Engineer: The target is a protease inhibitor I42 family protein from Chitinophaga: MDTIVKTIKTGSSVPVILPGMGTAGFQWFHSTENGHCIEIKPYDYTQDSIVRDAGTSNDEVFMITGVLPGHARVTFEQRRVWEKDGQIINTQTFDITVTQ

The starting binder is a nanobody: DVQLVESGGGVVQPGGSLRLSCVASGYTYDKHLMGWYRQAPGKEREKVAHIWPNGRPNYADSAKGRFTISRDESKNTVYLQMNSLRPEDTAAYYCRAVNLVSRKQYWGQGTLVTVSS

Modelled complex:
């Protein structure tokens, strides 16, 4: 529930780890305010031995990279993608400041 | 770069407990996935547990309910508390760090755990 505050330099990245419920069909979706100063990508670890241990990790990892100096707010919401009304079961917010 | 030094291994009887420690240097918790792995003689190395930068743990099925991974950020130390030890837990235990940004991986030298009567 608490907003997490991060300051990163342009070109630097920070990982975001969110509890997974993929076996129950829930996924994390994100939206941003002032998203032009950051880039958010899923961390693909399927080719990485870190978390390929089958059935032992369903956490979702995203990398936030600073692109331009500025301020962005990122909201992650956990919900099923195919449901019309999309019940949100968890929310996590980040306030990101990107510095030169 | 990250340097890892394990300690706490030893010989215990079945049902006993040990706490492994991994002291890390050159490391920040907000970028590194930390984990414990083990390798028994004649077997492939396997994950036992890992802890994400936000403190969220994950366990192999063989460790669930008996082992606990934790960390003390002030001491740059990651722990593995091992309870209800069984002979099949006998292995060399290795600490691992992965920088999630650079994808560089680091291993400790290992510490031996022997569970026997």

Where do they meet?

Analyst: Structures and binding effects alike are predicted from computer models, not measured. Numbering is sequential along each chain, not by an antibody scheme. The binder's CDR2 loop covers target Ile17, Pro19, Asp59 and Val61, while CDR3 reaches target Ser13, Pro15, Met63 and Asp48, just before a short helix.

Engineer: Could Leu33Ala + Leu100Arg boost predicted binding in the first round?

Analyst: No, it is predicted to reduce binding greatly. Binder Leu33 in CDR1 grazed target Val51, and Leu100 in CDR3 packed against target Pro15. Trading nonpolar surface for a stub and a charge may hurt, but no reliable pose emerges.

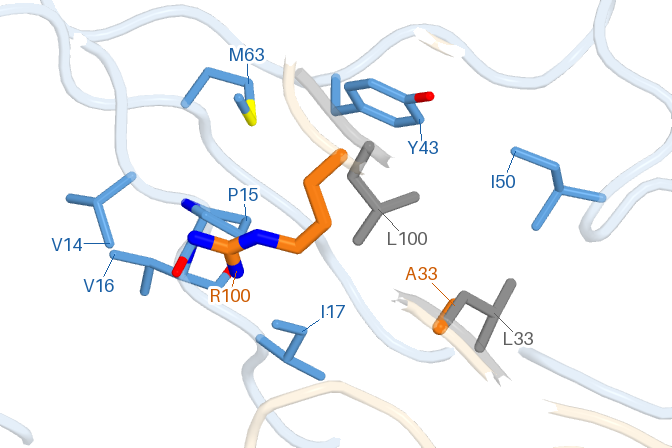
Leu33Ala + Leu100Arg laid onto the earlier pose near target Pro15 and Ile50, with old side chains gray, new ones orange and target residues blue. Here and below, any dashes link polar atoms that lie close in one sampled model; the description keeps to bonds found in a majority of the models.

Engineer: What is your best estimate for Trp52Tyr + Arg103Lys?

Analyst: Much weaker binding, by this estimate. Binder Trp52 in CDR2 covered target Ile17 and Val61, and Arg103 in CDR3 formed a salt bridge with target Asp48. Both mutations are conservative, yet the model cannot place the variant confidently.

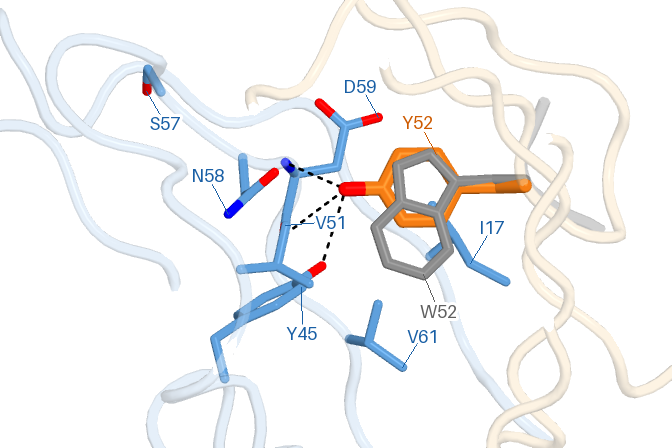
Trp52Tyr beside target Ile17 and Val61.

Engineer: Consider Trp52Ile + Val101Ile. Does it raise, lower or preserve binding?

Analyst: It lowers predicted binding sharply, again without a dependable pose. Binder Val101 in CDR3 lay against target Ser13 and Met63. Losing the broad Trp52 ring is common to both rounds, though neither isolates it.

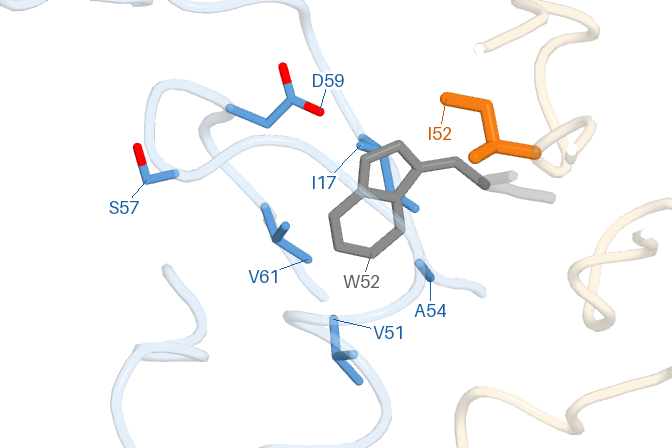
Trp52Ile beside target Ile17 and Val61.

Engineer: Does Lys31Thr + Leu100Met reduce affinity?

Analyst: No, predicted affinity increases, making this the running best, on which further mutations build. Binder Lys31 in CDR1 only brushed the target, and Thr31 has no lasting contact. Met100 keeps target Pro15 and adds packing and a backbone hydrogen bond with target Tyr43. Its flexible chain may fit better, though the mutations share the credit.

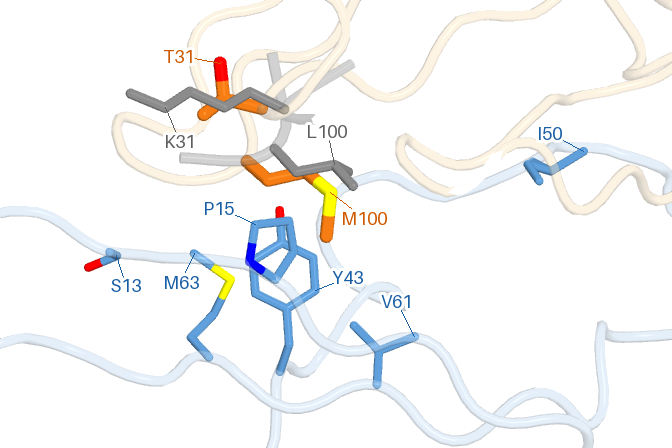
Lys31Thr + Leu100Met near target Pro15 and Tyr43.

Engineer: Could Asn58His + Met100Tyr boost binding?

Analyst: No, modelled binding drops a long way. In the binder's CDR2, Asn58 grazed target Ser57, whereas His58 lies along target Gly55 to Ser57. Tyr100 keeps methionine's contacts and adds target Met63. But binder Trp52 loses a hydrogen bond to target Asp59, and binder Pro53 leaves target Pro15, so the rings may displace their neighbours.

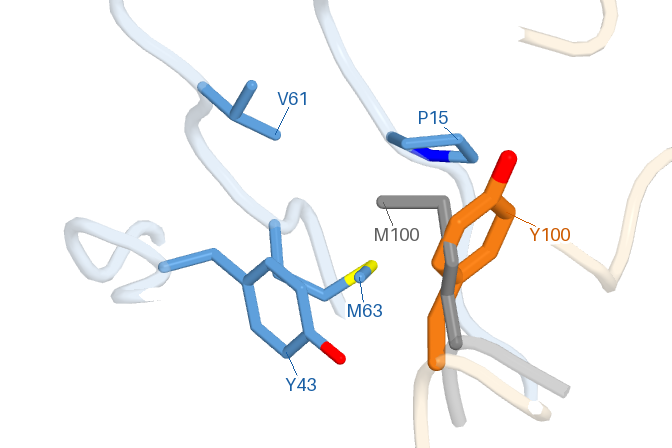
Met100Tyr among target Pro15, Tyr43 and Met63.

Engineer: Would you estimate that Asp30Arg strengthens, weakens or preserves binding?

Analyst: Preserves it, by this estimate, so Asp30 stays. Either side chain at this CDR1 position only skims target Pro15. Elsewhere, new packing on the target helix may offset two lost hydrogen bonds.

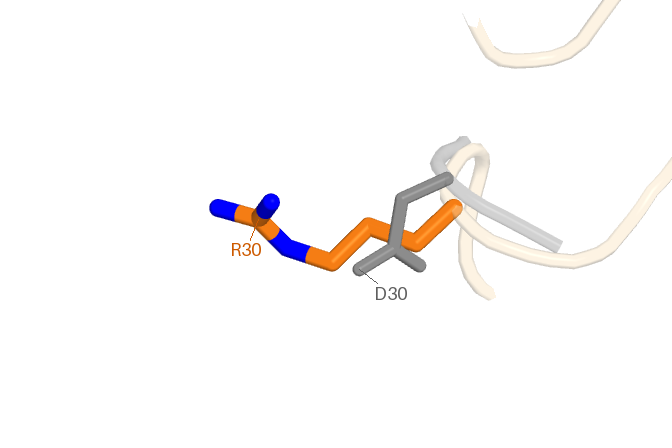
Asp30Arg, with no target residue close enough to draw.

Engineer: Consider Asn58Thr. Which way does binding go?

Analyst: Down, in the prediction. Binder Thr58 trades a light touch on target Ser57 for a hydrogen bond to the target's Ala54 backbone. However, the pose shifts and binder Trp52 loses target Asp59 and Val61, perhaps outweighing that bond.

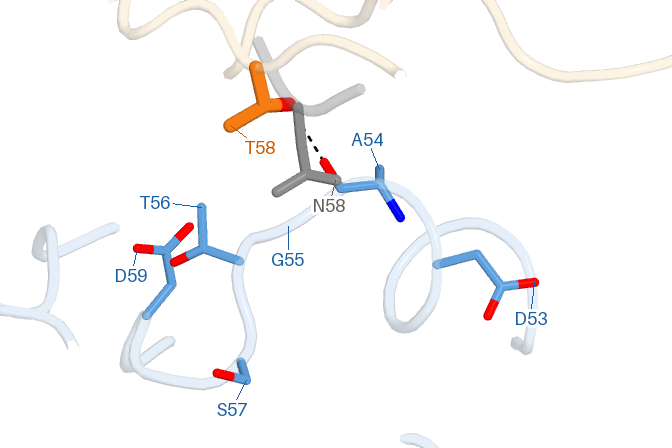
Asn58Thr near target Ala54 and Ser57.

Engineer: Does Asp30Asn + Asn58Asp reduce affinity?

Analyst: Yes, predicted affinity falls steeply. Binder Asn30 remains peripheral, Asp58 rests on target Thr56, and the pose shifts, costing Trp52 the same contacts. A negative charge may be unwelcome near target Asp53 and Asp59.

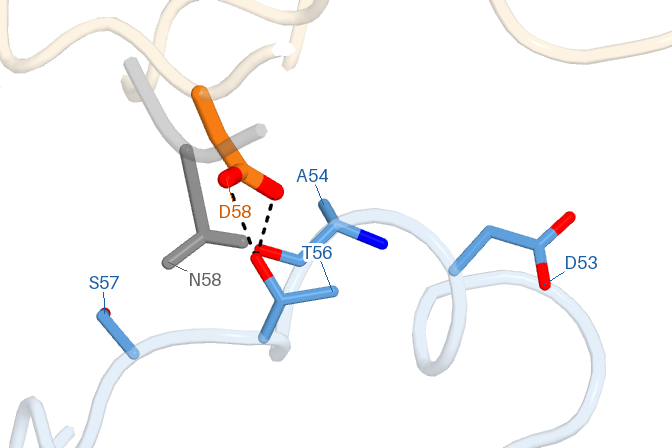
Asn58Asp near target Asp53 and Thr56.

Engineer: Could Val101Tyr + Arg103Leu boost binding?

Analyst: No, it is expected to reduce binding greatly. Binder Tyr101 reaches the target's Gly11 backbone and packs on its Ser13, which valine now only brushes. But Arg103 held target Tyr43, Asp44 and Asp48. Leucine merely leans on Asp48, unable to pair with its charge.

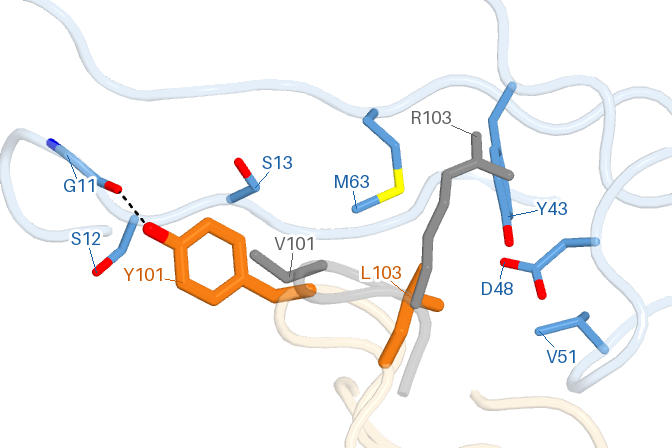
Val101Tyr + Arg103Leu near target Gly11, Ser13 and Asp48.

Engineer: What is your best estimate for Val101Ile + Arg103Ala?

Analyst: Weaker binding, by this estimate. Binder Ile101 touches as lightly as valine, Ala103 holds nothing, and Met100 loses its hydrogen bond to target Tyr43. Removing arginine seems the likelier cause.

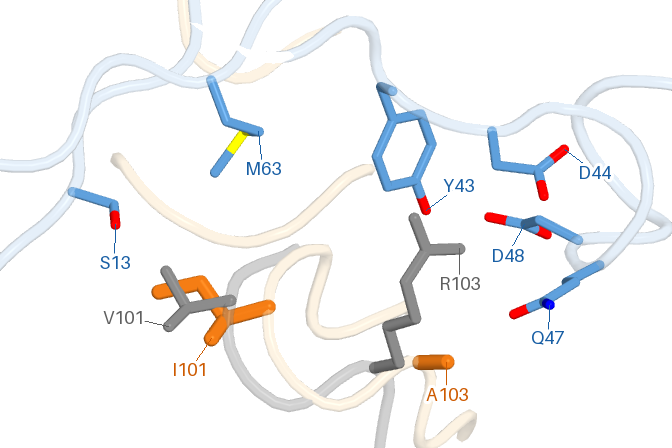
Val101Ile + Arg103Ala near target Ser13, Asp48 and Met63.

Engineer: Consider Pro53Val + Arg56Leu, both in CDR2. Does it raise, lower or preserve binding?

Analyst: It lowers predicted binding. Binder Val53 covers target Pro15 and Ile17 as proline did. Leu56 keeps target Pro19 but cannot replace arginine's salt bridge to target Asp59. The pose shifts, and CDR3 loses its hold on target Tyr43.

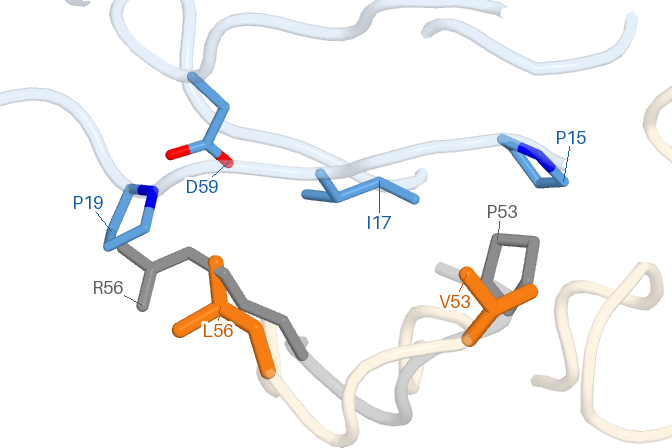
Pro53Val + Arg56Leu near target Ile17, Pro19 and Asp59.

Engineer: Does His50Gly + Arg56Asn reduce affinity?

Analyst: Yes, predicted affinity decreases. Binder His50 in CDR2 had no stable contact, and glycine just grazes target Ala54. Asn56 hydrogen-bonds to target Asp59 but lacks arginine's charge and its packing on target Pro19. The pose shifts again.

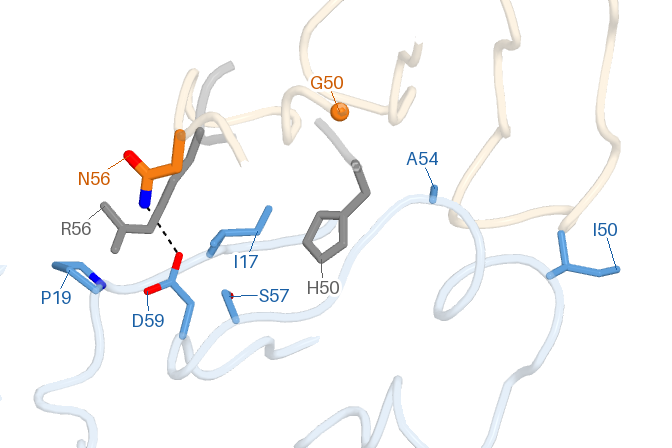
His50Gly + Arg56Asn near target Ala54 and Asp59.

Engineer: Could His50Leu + Arg96Pro boost binding?

Analyst: Yes, it is predicted to, and this becomes the running best. Binder Leu50 now packs against target Ile50, Asp53 and Ala54. In CDR3, Pro96 settles on target Ile50, which arginine only skirted. Nonpolar side chains plausibly suit this helix face, though neither mutation is tested alone.

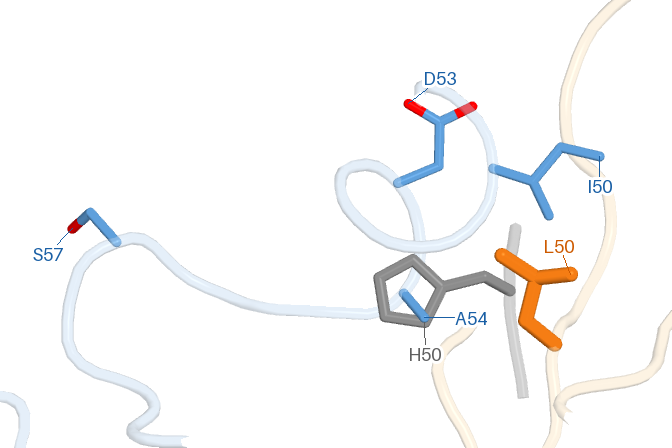
His50Leu against target Ile50, Asp53 and Ala54.

Engineer: Would you estimate that Leu33Val strengthens, weakens or preserves binding?

Analyst: Strengthens it, by this estimate, giving a new running best. Binder Leu33 had come to span target Ile50, Val51 and Ala54, while valine keeps only Val51. The shorter chain may let neighbours approach: binder Trp52 gains target Tyr45 and Gly55, though it loses Val61, and binder Val98 gains target Asp48.

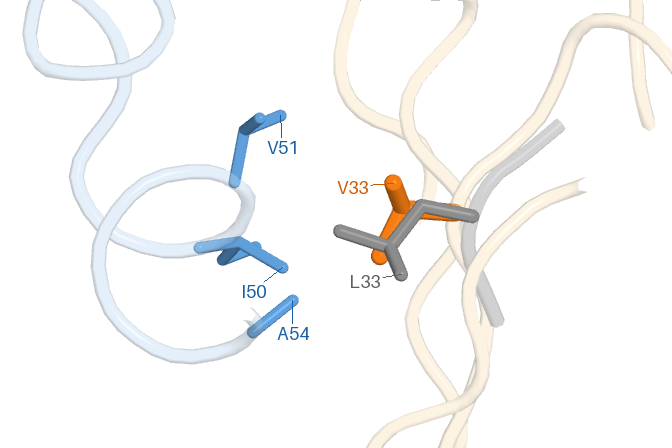
Leu33Val facing target Ile50, Val51 and Ala54.

Engineer: Consider Thr31Trp + Met100Val. Which way does binding go?

Analyst: Far down, in the prediction. Binder Trp31 covers target Ser13 to Pro15, which threonine hardly reached, and Val100 keeps methionine's partners. Yet binder Pro53 loses target Pro15, and Val98 and Gln105 stop packing on target Asp48. Crowding is possible, but the cause is unclear.

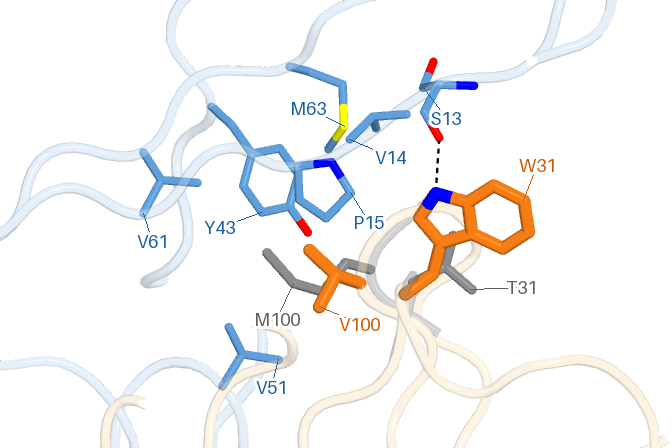
Thr31Trp + Met100Val around target Pro15 and Tyr43.

Engineer: Does Gln105Trp reduce affinity?

Analyst: Yes, predicted affinity decreases. Binder Gln105 in CDR3 hydrogen-bonded to target Asp48 and packed on both it and target Ile50. Tryptophan keeps only Ile50, suggesting that the amide better suits this acidic edge.

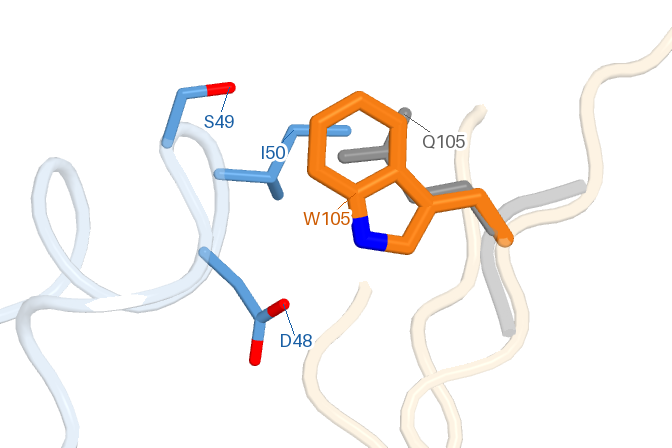
Gln105Trp beside target Asp48 and Ile50.

Engineer: Could Asn54Trp + Arg56Asn boost binding?

Analyst: No, computed binding is far weaker. Binder Asn54 in CDR2 hydrogen-bonded to the target's Ile17 backbone. Tryptophan instead lies against target Ile4, Lys6, Val14 and Phe94, while Asn56 loses target Pro19 and Asp59. The new packing apparently cannot replace two polar anchors.

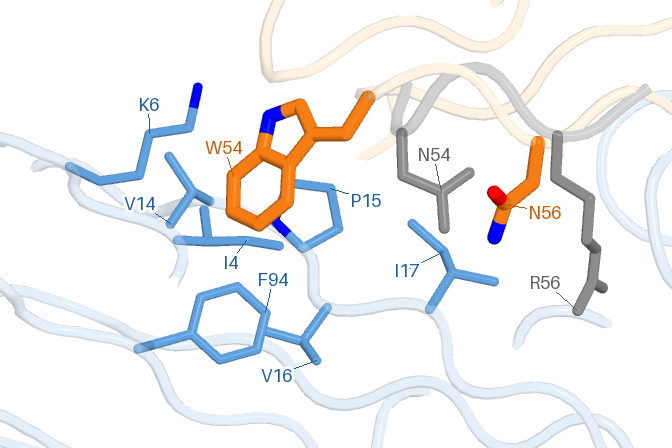
Asn54Trp + Arg56Asn near target Ile4, Ile17 and Phe94.

Engineer: What is your best estimate for Trp52Thr + Arg56Ile?

Analyst: Much weaker binding, by this estimate. Binder Trp52 stretched from target Ile17 to Tyr45 and the helix, while threonine reaches only Ile17. Ile56 keeps target Pro19 but forfeits the salt bridge. Both losses probably matter.

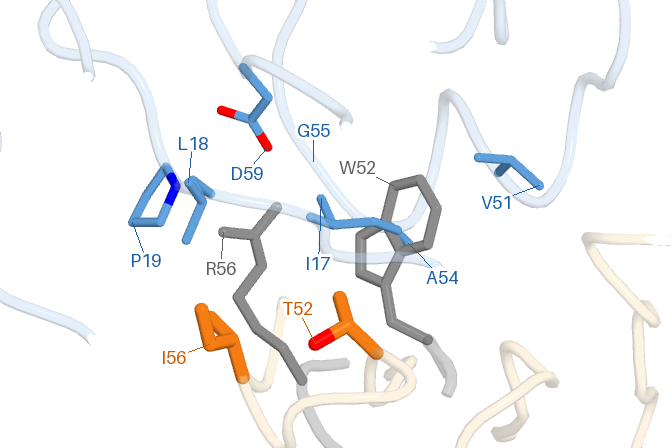
Trp52Thr + Arg56Ile near target Ile17, Pro19 and Asp59.

Engineer: Which design is best overall?

Analyst: The one carrying Lys31Thr + Leu33Val + His50Leu + Arg96Pro + Leu100Met, predicted to bind far better than the start, with a confidently modelled interface: DVQLVESGGGVVQPGGSLRLSCVASGYTYDTHVMGWYRQAPGKEREKVALIWPNGRPNYADSAKGRFTISRDESKNTVYLQMNSLRPEDTAAYYCPAVNMVSRKQYWGQGTLVTVSS

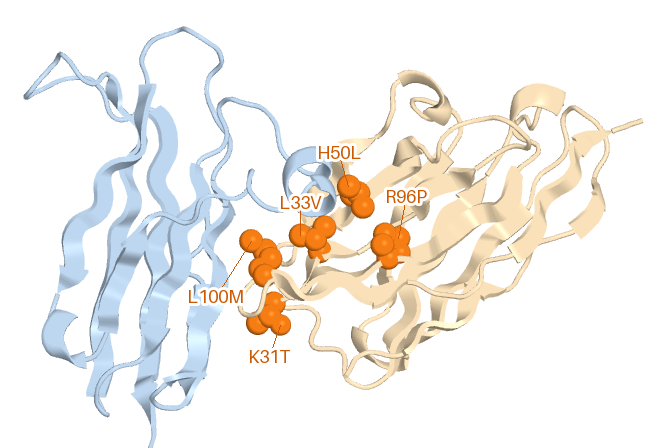
The final complex, with the target pale blue, the binder pale orange and the mutated side chains as orange spheres.

Engineer: What does this target want from a binder?

Analyst: The predictions favor compact nonpolar side chains against the target's helix at Ile50, Val51 and Ala54, supplied by binder Val33, Leu50, Pro96 and Val98. They favor the broad ring of binder Trp52 between that helix and target Ile17, and flexible Met100 across target Pro15 and Tyr43.

Around that core they favor polar anchors: binder Asn54 on the target's Ile17 backbone, Arg56 on target Asp59, Arg103 on target Asp44 and Gln47, and Gln105 on target Asp48.

They disfavor shrinking Trp52, replacing either arginine or Asn58, and adding bulky rings at binder positions 31, 54, 100, 101 or 105, although most of that evidence comes from paired mutations. Extra contacts at one position often come with losses elsewhere, so the whole interface has to be weighed.